The target was a PepSY domain-containing protein from Methylocystaceae: MPIATEQLEAIDATLATAAADQAAVSALRQVAPGLTAMRCDKADIQDETPFRTYENCDLFLIDARDHCVKITADPTIATGLVVAPKR

The starting binder was a nanobody: QVQLQESGGGLVQPGGSLRLSCAASGFTLSDYDMSWVRQAPGEGREWVSSIDGSDGSTYYDDSVKGRFTIARDNVKNTLYLLMDSLKSDDTAVYYCTTYLIDEYGDELRFVWGQGTQVTVSS

Both chains were numbered sequentially, without an antibody scheme. Every structure here was computed, and every binding outcome inferred from those models rather than measured.

Let's look at the site. The binder's CDR3 loop paired backbone to backbone with target strand residue R39, covered target M38 and V69, and made salt bridges to target R29 and R39. Nearby lay the target's acidic stretch from D41 to E48 and its loop from D66 to I71.

## Mutant 1

We began with D to N at position 33 and D to I at position 52; neither aspartate had steady target contacts. The predicted consequence was that binding improved, and both changes stayed. N33 hydrogen-bonded to the backbone of target H67, while I52 grazed target D66, H67 and C68. Shedding negative charge near target D66 may have helped, but neither change could be credited alone.

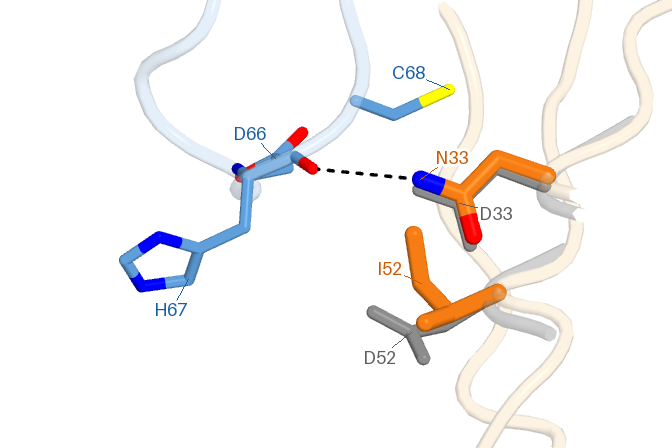
D to N at position 33 and D to I at position 52 by target D66, H67 and C68, with the old binder overlaid on the new pose (old side chains gray, new orange, target blue). Dashes in these pictures mark polar contacts in a single prediction; the text goes by what most predictions agree on, which may be fewer bonds.

## Mutant 2

Next came Y to R at position 99, where tyrosine lay against target C68 and V69 and hydrogen-bonded to the latter's backbone. So here was the deal: predicted binding was far worse. No reliable pose emerged, so contacts couldn't tell us why.

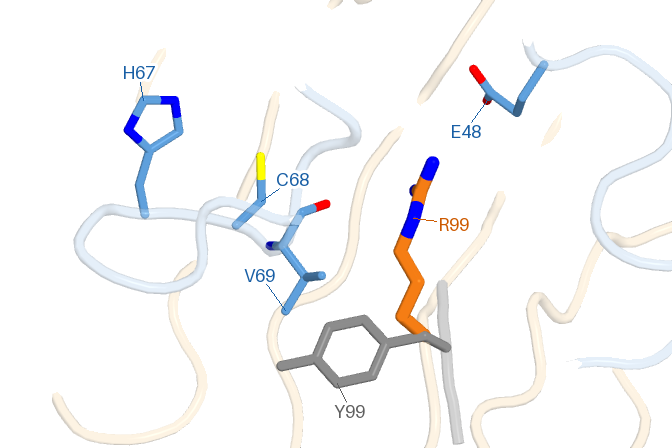
Y to R at position 99, with target E48, H67, C68 and V69.

## Mutant 3

E to Y at position 107 replaced a glutamate salt-bridged to target R39 and close to target D41. The thing to know is that it strengthened the modelled interaction. Tyrosine rested on both residues and hydrogen-bonded to D41, probably relieving charge repulsion while adding a broad packing surface. It joined the running best.

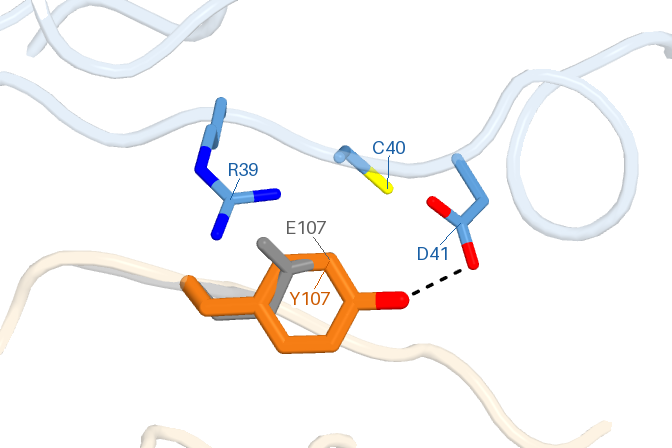
E to Y at position 107, with target R39, C40 and D41.

## Mutant 4

Binder F110 nestled against target C40, D44 and I71. Bearing F to L at position 110, the binder was expected to bind less strongly. Leucine kept only D44 of those partners, and the pose moved, suggesting that the larger ring was needed to span the patch.

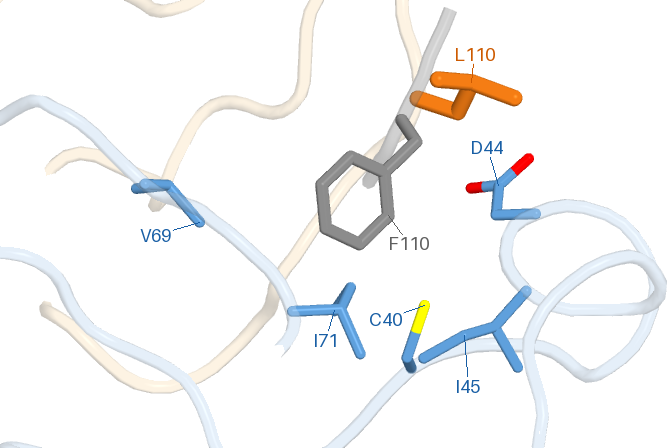
F to L at position 110, with target C40, D44 and I71.

## Mutant 5

Y to Q at position 107 removed the ring lying on target R39 and D41. Computed binding deteriorated sharply. Glutamine hydrogen-bonded to both, but binder N33 lost its contacts and binder R45 lost a salt bridge to target D47. Hydrogen bonds apparently couldn't replace the ring's packing.

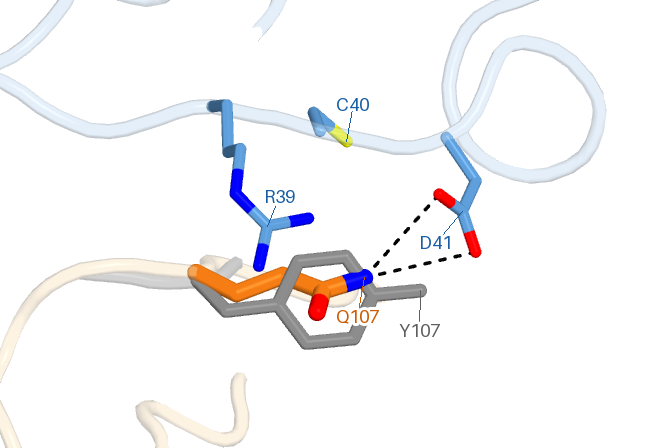
Y to Q at position 107, with target R39 and D41.

## Mutant 6

F to H at position 110 altered the ring touching target C40, D44 and I71. When evaluated, it hurt predicted binding. Histidine held only D44, and the binder shifted. A smaller, polar ring probably suited the nonpolar C40 and I71 less well.

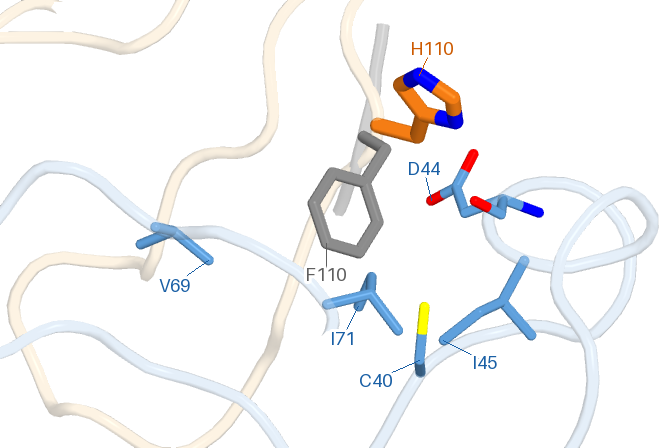
F to H at position 110, with target C40, D44 and I71.

## Mutant 7

In CDR2, Y to K at position 59 replaced a tyrosine leaning on target D66. The computed consequence was that binding worsened. Lysine still touched D66 but formed no salt bridge despite its opposite charge. The contacts left the loss unexplained.

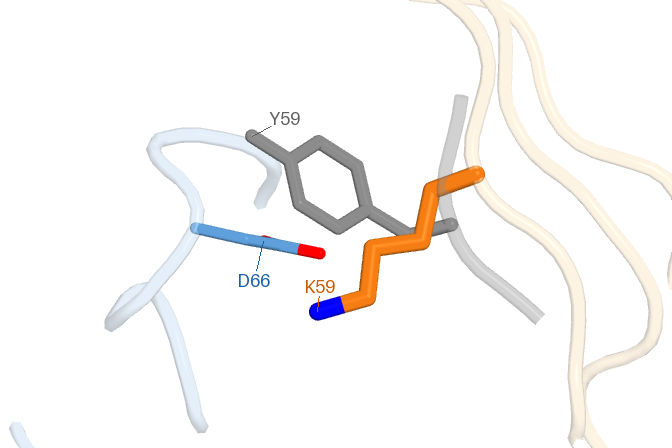
Y to K at position 59, with target D66.

## Mutant 8

Y to T at position 107 shortened the side chain contacting target R39 and D41. Here was the deal with this one: it was predicted to bind worse. Threonine kept R39 but lost D41, presumably for lack of reach.

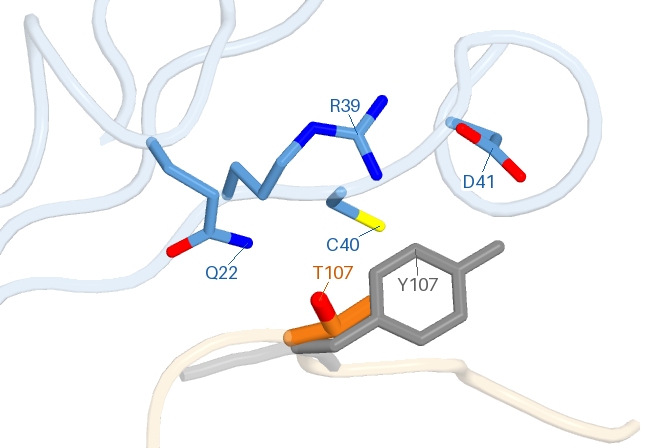
Y to T at position 107, with target R39 and D41.

## Mutant 9

Y to S at position 99 replaced a residue that now touched target C68 and V69 and hydrogen-bonded to the target backbone at H67 and V69. The thing to know is that it weakened the predicted interaction. Serine retained only packing against V69, and was probably too short to bridge the loop.

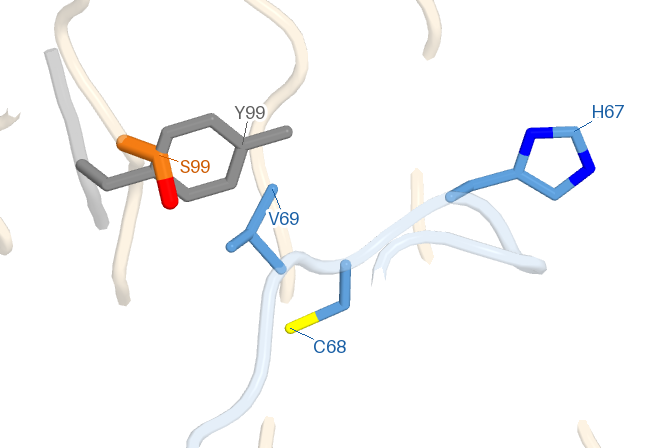
Y to S at position 99, with target H67, C68 and V69.

## Mutant 10

In CDR1, N33 touched target C68 and hydrogen-bonded to target H67's backbone. Bearing N to R at position 33, the binder bound far less strongly in the model. Its placement was uncertain; perhaps arginine was too long to fit there.

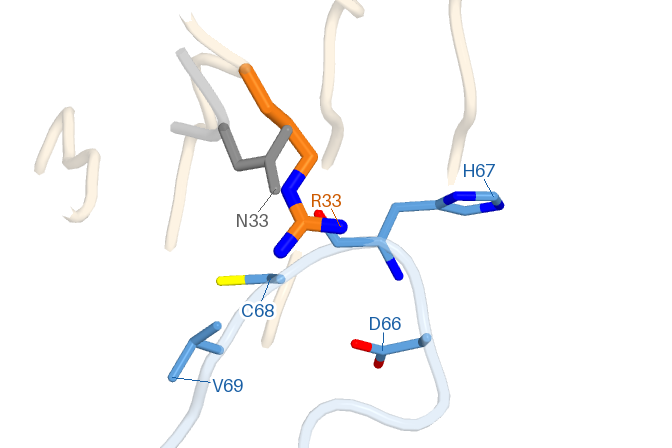
N to R at position 33, with target D66 through V69.

## Mutant 11

This mutant combined Y to I at position 99 with D to Q at position 106. The tyrosine had engaged target H67 through V69; the aspartate had hydrogen-bonded to target Q22 and R39 and salt-bridged target R29. Predicted binding deteriorated greatly. With two changes and no dependable pose, we couldn't apportion blame.

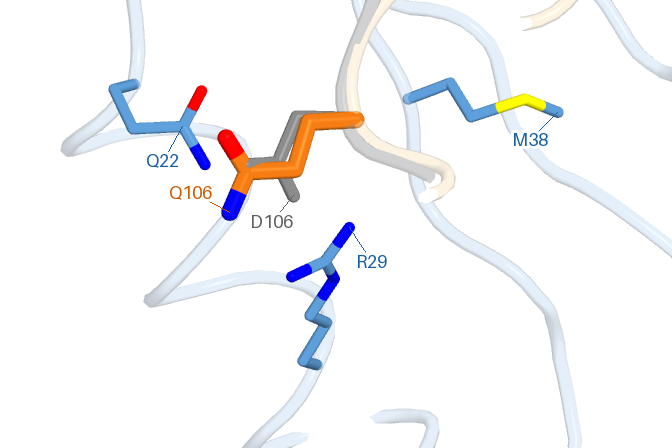
D to Q at position 106, with target Q22, R29 and M38.

## Mutant 12

F to V at position 110 removed the ring beside target C40, D44 and I71. On evaluation, it badly hurt modelled binding. Valine touched only D44 and lost the backbone hydrogen bond to it, again suggesting that this patch needed a large hydrophobic ring.

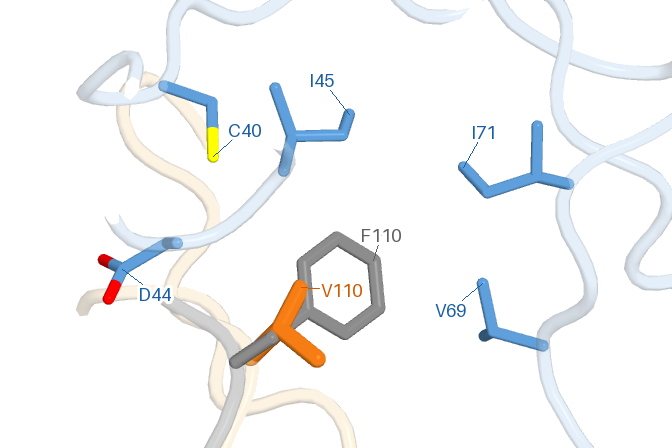
F to V at position 110, with target C40, D44 and I71.

## Mutant 13

N to G at position 33 deleted the side chain engaging target H67 and C68. The predicted consequence was that binding worsened severely. Glycine merely brushed them, and binder Y99 lost its hydrogen bond to target V69. Asparagine may have steadied the binder against this whole loop.

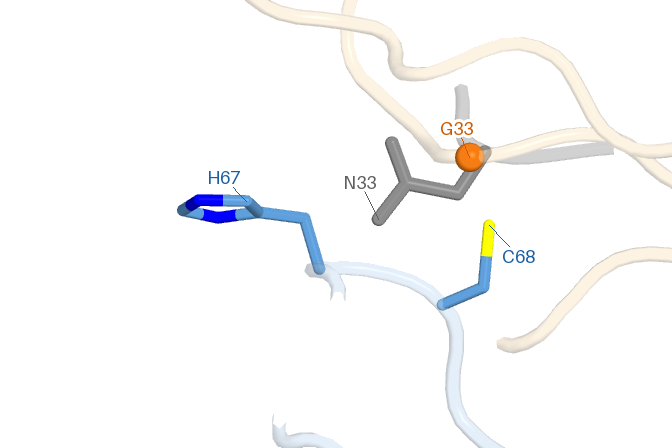
N to G at position 33, with target H67 and C68.

## Mutant 14

I to P at position 101 replaced a hydrophobic partner of target M38. So here was the deal: computed binding was much worse. Proline made no lasting contact, and several contacts elsewhere vanished. Both lost packing and a constrained CDR3 backbone could have contributed.

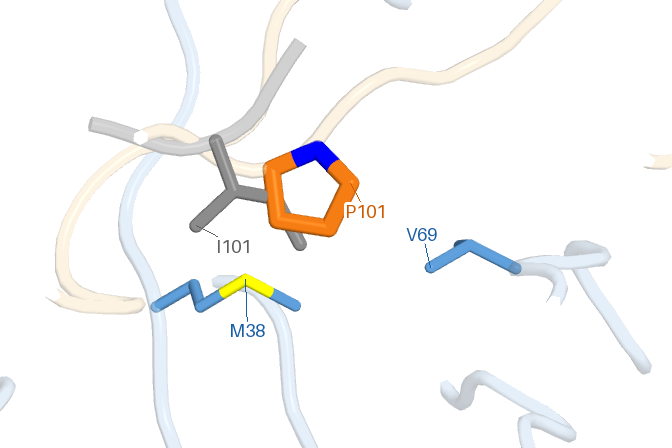
I to P at position 101, with target M38 and V69.

## Mutant 15

N to W at position 33 came with F to M at position 110. Asparagine had touched target H67 and C68; phenylalanine, target C40, D44 and I71. The thing to know is that the pair greatly weakened the predicted interaction. In a displaced pose, tryptophan met target K70 and methionine kept only D44. Either change could have been responsible.

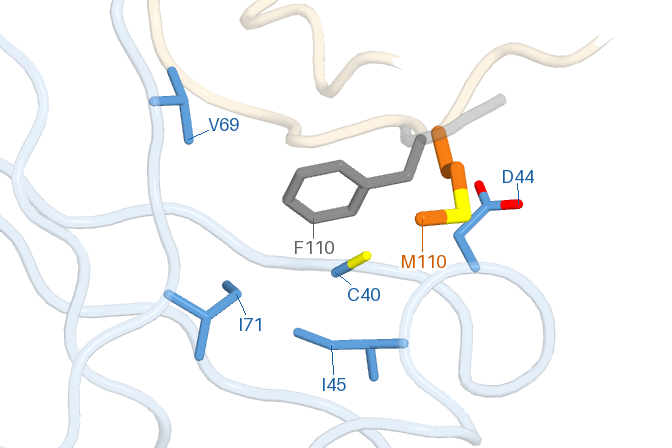
F to M at position 110, with target C40, D44 and I71.

## Mutant 16

Binder N33 engaged target H67 and C68, whereas binder S57 had no stable partner. Bearing N to D at position 33 and S to D at position 57, the binder was expected to bind less strongly. D33 only skimmed those residues, and D57 found no partner. Aspartate's inability to donate a side-chain hydrogen bond may have mattered, though the changes weren't separated.

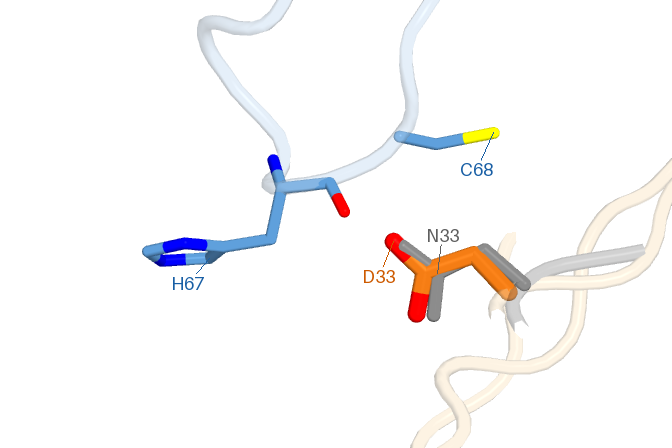
N to D at position 33, with target H67 and C68.

## Mutant 17

L to F at position 100 changed a CDR3 residue without consistent target contact. Predicted binding improved, and the change was kept. Phenylalanine had no steady contact either; binder W112 gained packing against target E48, while binder Y99 lost its hydrogen bond to target H67. These contacts didn't clearly explain the gain, which may have come from loop shape.

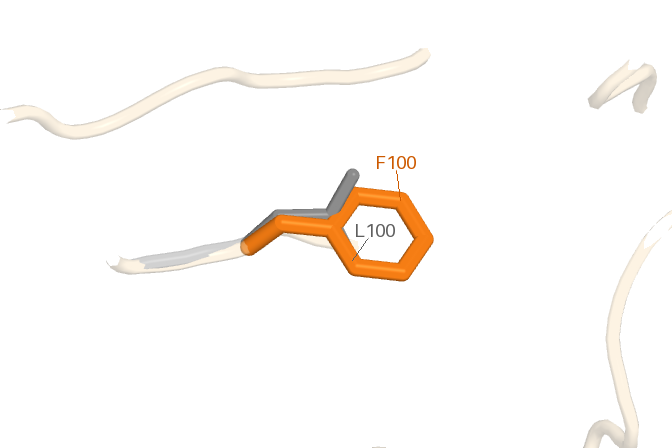
L to F at position 100, with no target residue near enough to draw.

That left us with the overall best design: QVQLQESGGGLVQPGGSLRLSCAASGFTLSDYNMSWVRQAPGEGREWVSSIIGSDGSTYYDDSVKGRFTIARDNVKNTLYLLMDSLKSDDTAVYYCTTYFIDEYGDYLRFVWGQGTQVTVSS

It carried N33, I52, F100 and Y107, and was predicted to bind far better than the start, with a confidently modelled interface.

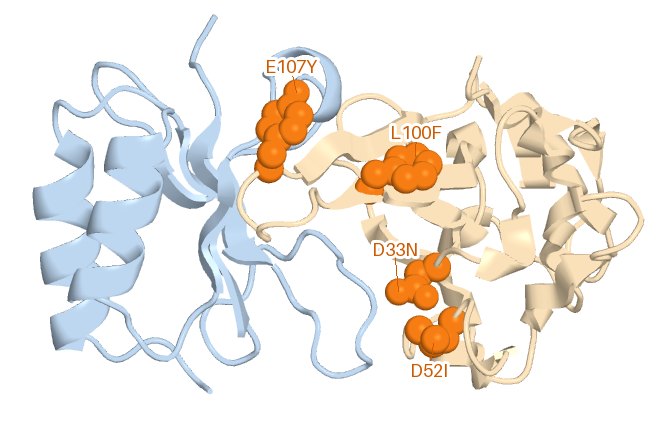
The final complex, with target pale blue, binder pale orange and changed side chains as orange spheres.

So what did this target want? Along its strand, the predictions favored backbone pairing through binder D106 and L108, with D106 salt-bridged to target R29 and hydrophobic binder I101 against target M38. They favored aromatic binder residues: Y107 over target R39 and D41, F110 across target C40, D44, V69 and I71, and, perhaps indirectly, F100. At the target loop beginning with D66, they preferred a compact amide at binder position 33, which arrived together with I52, and tyrosines at 59 and 99. Binder R45 and R109 added salt bridges to target D47 and D44, though neither was varied.

The predictions argued against trading the contacting rings for smaller or charged side chains, against glycine or arginine at position 33, and against proline at 101.